# A helical minibinder against azurin

The binder covers a surface of azurin, a bacterial copper protein, that is built mostly from loops. Nonpolar side chains and exposed backbone lie alongside charged residues, and all three helices of the 70-residue binder make contact.

Target sequence: MFLAITKSASAQGSIQKVIIKSNDGMRFDLDEIKVQSGATIELTLVHTGKRTKEEMGHNFVLLQKEVEVRSFAMSVLDEKENGYIPESKEEIISFTKVIAGGESTTITFEAPPKGIYNFLCSVPGHFGLMKGKFIVE

Starting binder: QSMYERYLDYFSKNPDPETTLRILAFQLPPIKRALASGDPSSEDYRDLQERATAFEALQPVFEDRRRAAQ

In silico complex, binder last:
């Protein structure tokens, strides 16, 4: 008798890949991202422009529920050396580094609980045009 | 502290006022385009207007600093 079938169901939850683009016009190509609860999110930020990080750098910052875009963005003006991310991560679900034109970066995170969350570019001056909703359903 | 004062402090940390002037020159056109087509009654429009006003006021400040550094 030679068959022992043990399947460890290492169920990796579903993986949902998201591509969001940014550009030299200080815009994201999306103002809304929808994901499924329980998914692992693989998010790639693409900068389709040509400008340098100093001139028109962009990041993607996903905020915890009920964190407001403007108050968060204004709180990180002094955080240039940390890529405009606060030292405390209590208000953040996930974030990318700042990238220049022609670059891309990928982050992986677990979808937060069902609900609506804000995302932004936290580079100073950008949030007014570079923000949106991250919807977990 | 006003949005003007917050951004004045931020931009004053750049050692070269030409750097600040370049950043303002890249950010203002997209903001102004959005204001030209936006809804003036919306909170988003009012926030963009406040930022455009602040950044426009900052330009002559840093132009003066550039002249003083030459």
């Amino acid at each position: 008798m030679f068959l022992a079938i043990t399947k460890s169901a290492s169920a990796q939850g579903s993986i949902q890949k998201v591509i969001i683009k940014s550009n030299d016009g200080m815009r994201f190509d999306l103002d809304e991202i929808k994901v499924q609860s329980g998914a692992t999110i693989e998010l790639t930020l693409v900068h389709t422009g040509k400008r340098t990080k100093e001139e028109m750098g962009h990041n993607f910052v996903l905020l915890q529920k009920e964190v407001e875009v403007r108050s968060f963005a204004m709180s990180v003006l002094d955080e240039k050396e940390n890529g405009y991310i606060p030292e405390s991560k209590e208000e953040i679900i996930s974030f990318t580094k700042v990238i220049a034109g022609g670059e891309s970066t990928t982050i992986t995170f677990e979808a937060p609980p069902k609900g609506i969350y804000n995302f932004l570019c936290s580079v100073p001056g950008h949030f007014g045009l570079m923000k949106g909703k991250f919807i977990v359903e | 502290q006003s949005m003007y004062e917050r951004y004045l402090d931020y931009f004053s940390k750049n050692p070269d006022p030409e750097t600040t002037l370049r950043i303002l020159a890249f950010q203002l056109p997209p903001i102004k385009r959005a204001l030209a087509s936006g809804d003036p009654s919306s909170e988003d429009y009012r926030d963009l207007q406040e930022r455009a006003t602040a950044f426009e006021a900052l330009q002559p400040v840093f132009e003066d600093r550039r002249r003083a550094a030459q």

Nothing here is measured: all structures and outcomes are computed. Each round makes one swap in the incumbent, the best design so far. Residues belong to the binder unless assigned to the target.

## 1. Y10->L

Y10, in helix 1, rests against target L77, Y84 and P124 and hydrogen-bonds to that tyrosine. The variant shows greatly reduced predicted binding and is dropped. Leucine keeps only target P124, suggesting that the ring's reach, its hydroxyl or both matter.

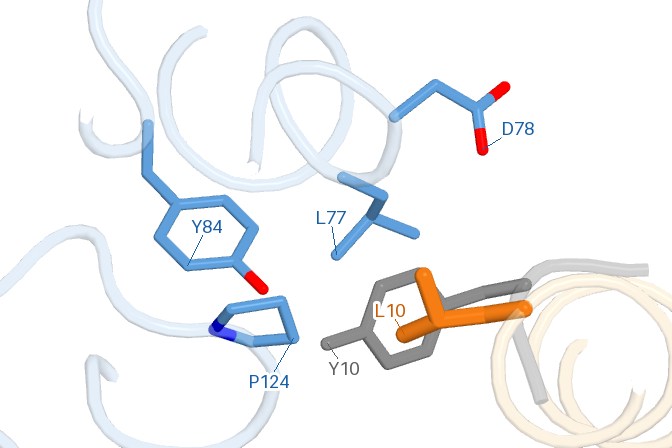
Y10->L with target L77, D78, Y84 and P124, showing the old side chain gray, the new one orange and target residues blue. The close-ups each come from a single predicted structure, whose polar contacts are dashed; the description keeps to bonds found in a majority of the models.

## 2. Q59->R

Q59, in helix 3, has no lasting contact with azurin. Given this swap, the variant is expected to roughly equal the incumbent, which stays. Arginine finds no steady partner either, probably because the position lies outside the interface.

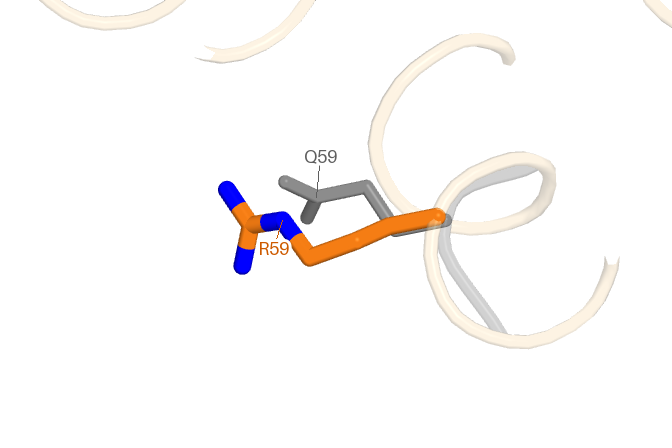
Q59->R, with no target residue near enough to draw.

## 3. N14->E

N14, in helix 1, grazes target K80. The variant shows far poorer modelled binding and is discarded. Glutamate might seem a natural partner for lysine, but the complex cannot be placed reliably, so contacts offer no explanation.

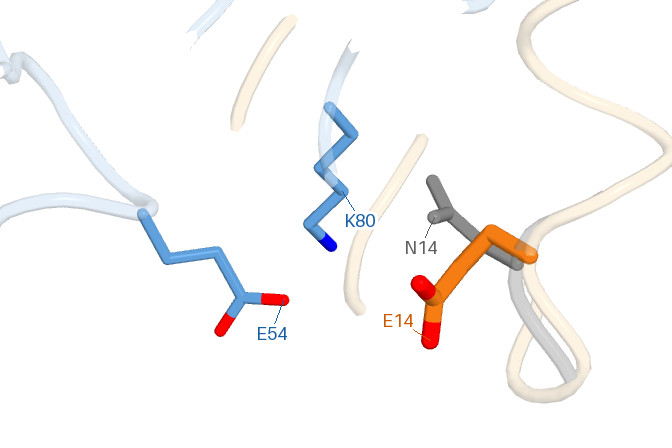
N14->E overlaid on the incumbent's pose, with target E54 and K80.

## 4. Y7->M

Y7, in helix 1, nestles among target M74, L77, P124 and G125, hydrogen-bonding to the glycine's backbone. The prediction is a large loss in affinity, so tyrosine stays. The variant's placement is uncertain, but methionine plausibly replaces neither the broad ring nor its hydrogen bond.

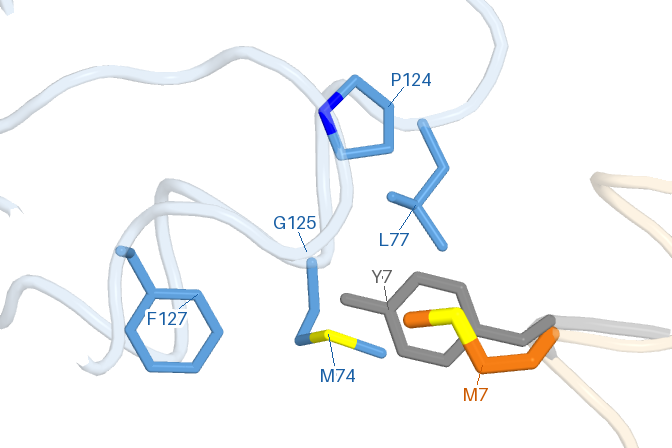
Y7->M overlaid on the incumbent's pose, with target M74, L77, P124, G125 and F127.

## 5. I31->V

I31, in helix 2, leans on target M26. Versus the incumbent, the variant is predicted to be the weaker binder and is set aside. Valine only brushes target M26 and L129. It is probably too short to fill the space, and a new contact between M3 and target M74 does not compensate.

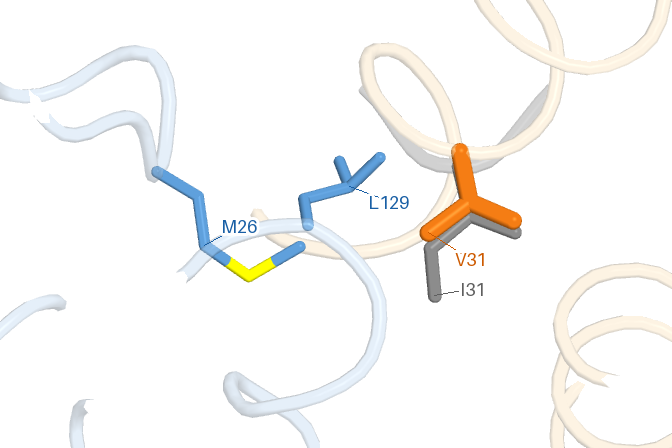
I31->V with target M26 and L129.

## 6. P30->G

P30, in helix 2, sits against target G25 and M26. The model expects binding to fall sharply, and proline stays. Glycine loses both contacts and merely skims target L129. Removing the ring likely costs both packing and backbone rigidity.

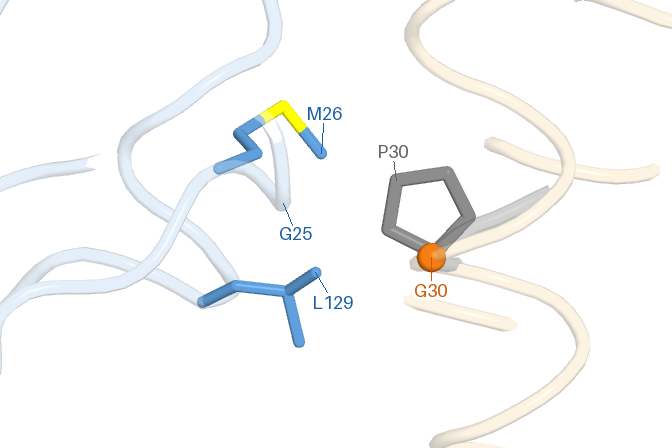
P30->G with target G25, M26 and L129.

## 7. P30->S

The same proline, lying on target G25 and M26, becomes serine. This variant shows reduced predicted binding and is not kept. Serine touches target M26 and hydrogen-bonds to the backbone of target G25. That may explain why it costs less than glycine, though proline's ring apparently fits better.

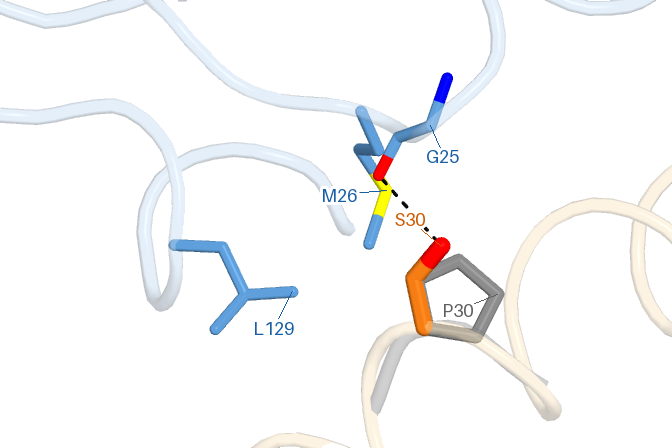
P30->S with target G25, M26 and L129.

## 8. Q27->N

Q27, in helix 2, contacts target M26 and G125 and hydrogen-bonds to the backbone of target P124. The variant is expected to about match the incumbent, which stands. Asparagine keeps target M26 and hydrogen-bonds to target H126 and the target E55 backbone, while I23 gains target E54. The new contacts seem to offset the lost ones.

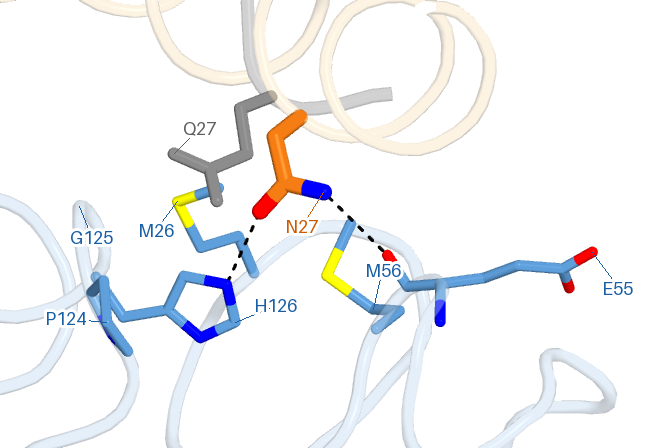
Q27->N with target M26, E55, M56, P124, G125 and H126.

## 9. F26->M

F26, in helix 2, lies across target R51 and E55. The variant shows poorer computed binding and is dropped. Methionine retains only target R51, and T19 loses target E54. A flat ring probably covers these long charged side chains better than a flexible chain does.

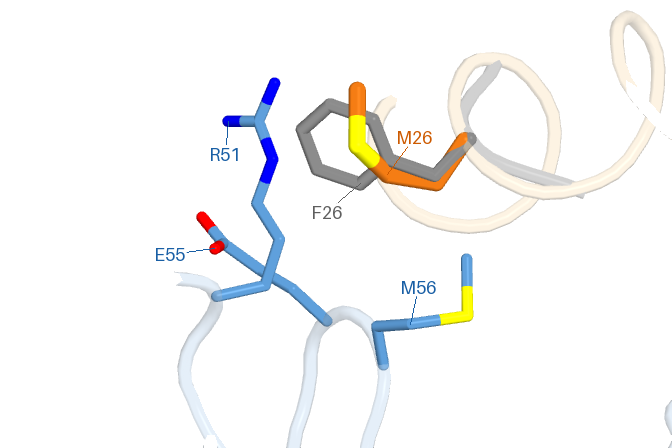
F26->M with target R51, E55 and M56.

## 10. R22->M

R22, in helix 2, forms a salt bridge with target E55. The computed result is a loss in affinity, so arginine remains. Methionine still touches the glutamate but cannot pair with its charge, the likely cause of the loss.

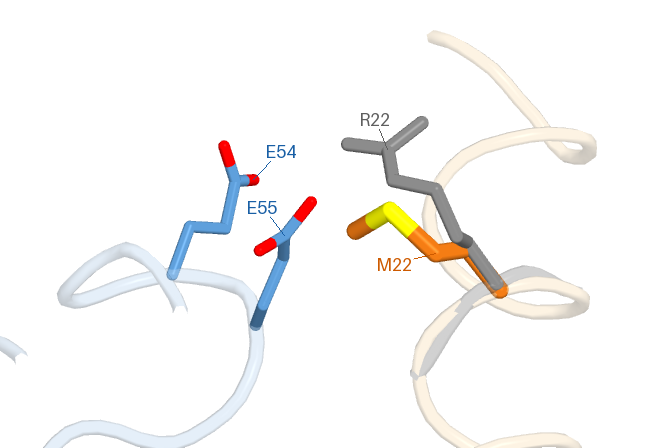
R22->M with target E54 and E55.

## 11. K13->R

K13, in helix 1, makes a salt bridge with target D78. Against the incumbent, the variant is modelled as the weaker binder, and lysine stays. Arginine forms the same bridge, so the contacts leave the difference unexplained.

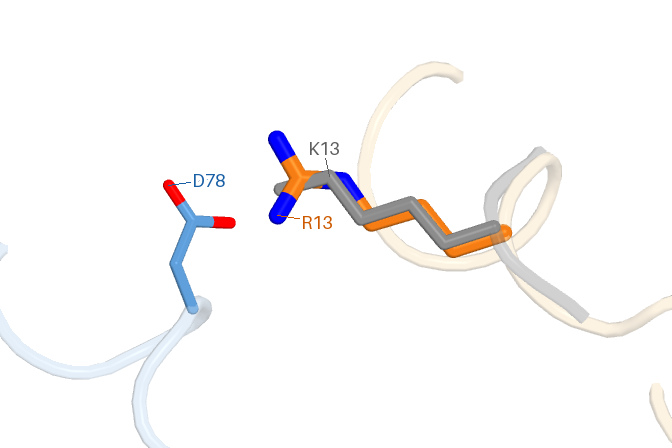
K13->R with target D78.

## 12. P15->F

P15, in the loop after helix 1, has no steady partner on azurin. The model expects binding to rise greatly, and the variant becomes the incumbent. Phenylalanine lies against target E54 and K80, and N14 also settles onto that lysine. Added packing along these side chains' carbon stems plausibly outweighs two drawbacks: T19 loses target E54, and D9 approaches the like-charged target D78.

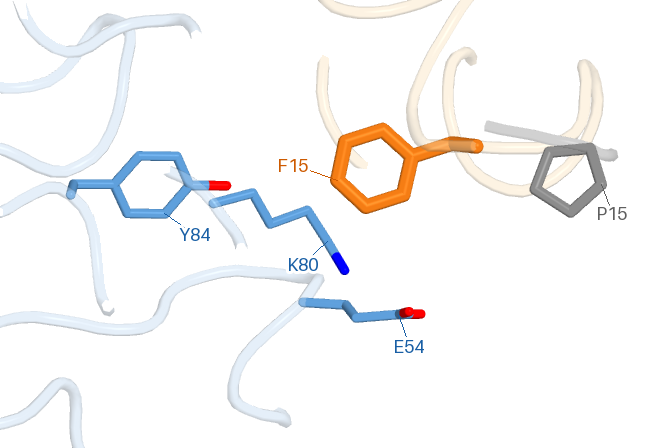
P15->F with target E54, K80 and Y84, the old binder overlaid on the new pose.

## 13. R51->Q

In the incumbent, now carrying F15, binder R51 in helix 3 touches target G125 and F127 and hydrogen-bonds to the glycine's backbone. The variant shows improved predicted binding and is carried forward. Glutamine keeps both interactions with target G125 but gives up target F127. Y10 gains contact with target L77, and T19 regains target E54, so the smaller, neutral residue may let the binder seat better.

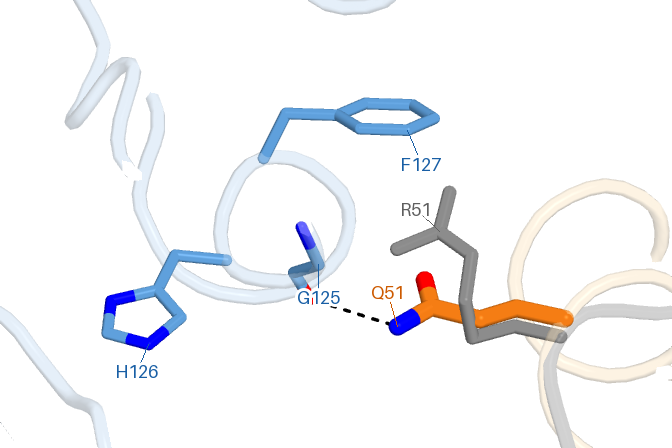
Binder R51->Q with target G125, H126 and F127.

## 14. Q27->M

Q27 now contacts target M26, G125 and H126, hydrogen-bonding to that histidine and the target P124 backbone. The variant is expected to bind about as well as the incumbent and is not adopted. Methionine preserves the packing without the hydrogen bonds. Y7 loses its hydrogen bond to target G125, Q51 shifts its packing to target F127, and F55 meets target G125. Nonpolar contact may compensate for the missing bonds.

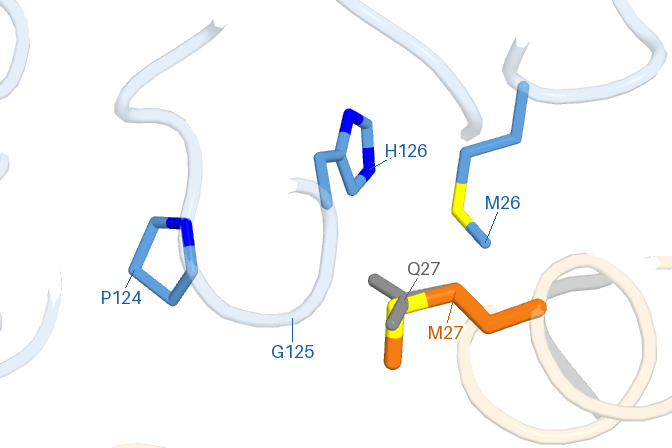
Q27->M with target M26, P124, G125 and H126.

## 15. F55->W

F55, in helix 3, just reaches target G125. The variant shows essentially unchanged modelled binding, so phenylalanine stays. Tryptophan presses against that glycine, while Q27 trades target P124 and G125 for target E55 and M56. The larger ring appears to redistribute contacts without net benefit.

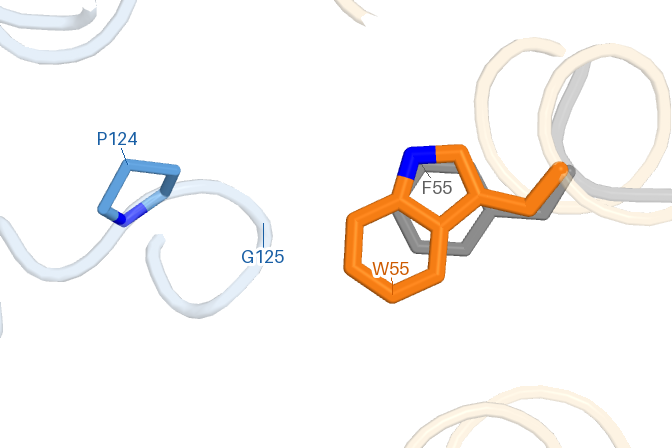
F55->W with target P124 and G125.

## 16. F15->I

F15, in the loop, rests on target E54 and K80. The prediction is little change in affinity, and the incumbent stands. Isoleucine keeps target E54, while N14 gains a backbone hydrogen bond with target K80. I31 picks up target L129, and Q27 loses its packing against target H126. Nonpolar bulk seems sufficient here, even without an aromatic ring.

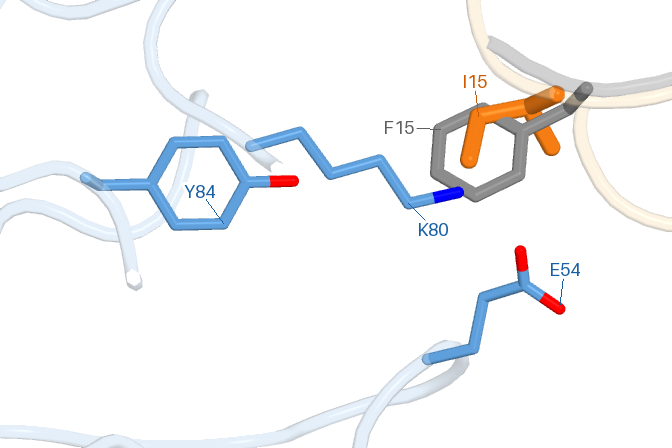
F15->I with target E54, K80 and Y84.

## The resulting design

The best design overall carries P15->F and R51->Q and is predicted to bind far better than the start.

Final binder: QSMYERYLDYFSKNFDPETTLRILAFQLPPIKRALASGDPSSEDYRDLQEQATAFEALQPVFEDRRRAAQ

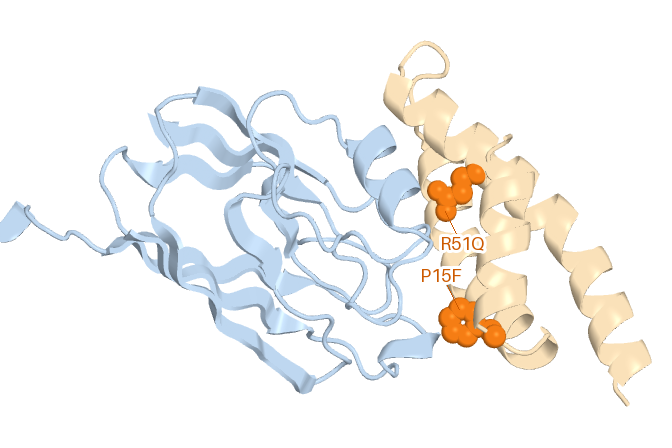
The final complex, with azurin pale blue, the binder pale orange and the side chains changed by P15->F and R51->Q as orange spheres.

## What azurin wants from a binder

The predictions favor tyrosines at binder positions 7 and 10, where they combine hydrogen bonds with packing around target L77 and P124. In helix 2, they favor P30 and I31 against target M26, and an aromatic F26 across target R51 and E55. Positive charges suit the acidic spots, with R22 near target E55 and lysine, rather than arginine, at position 13 near target D78. D44 pairs with target K131, and D47 and E50 with target R70, though no swap tests these bridges.

Loop position 15 does well with a bulky nonpolar residue, phenylalanine or isoleucine, beside target E54. At binder position 51, glutamine is preferred to arginine against target G125. Positions 27, 55 and 59 tolerate the swaps tried without clear gain.

The predictions argue against replacing the rings at positions 7, 10 and 26 with aliphatic chains, shrinking positions 30 or 31, removing the charge at 22, or placing glutamate at 14.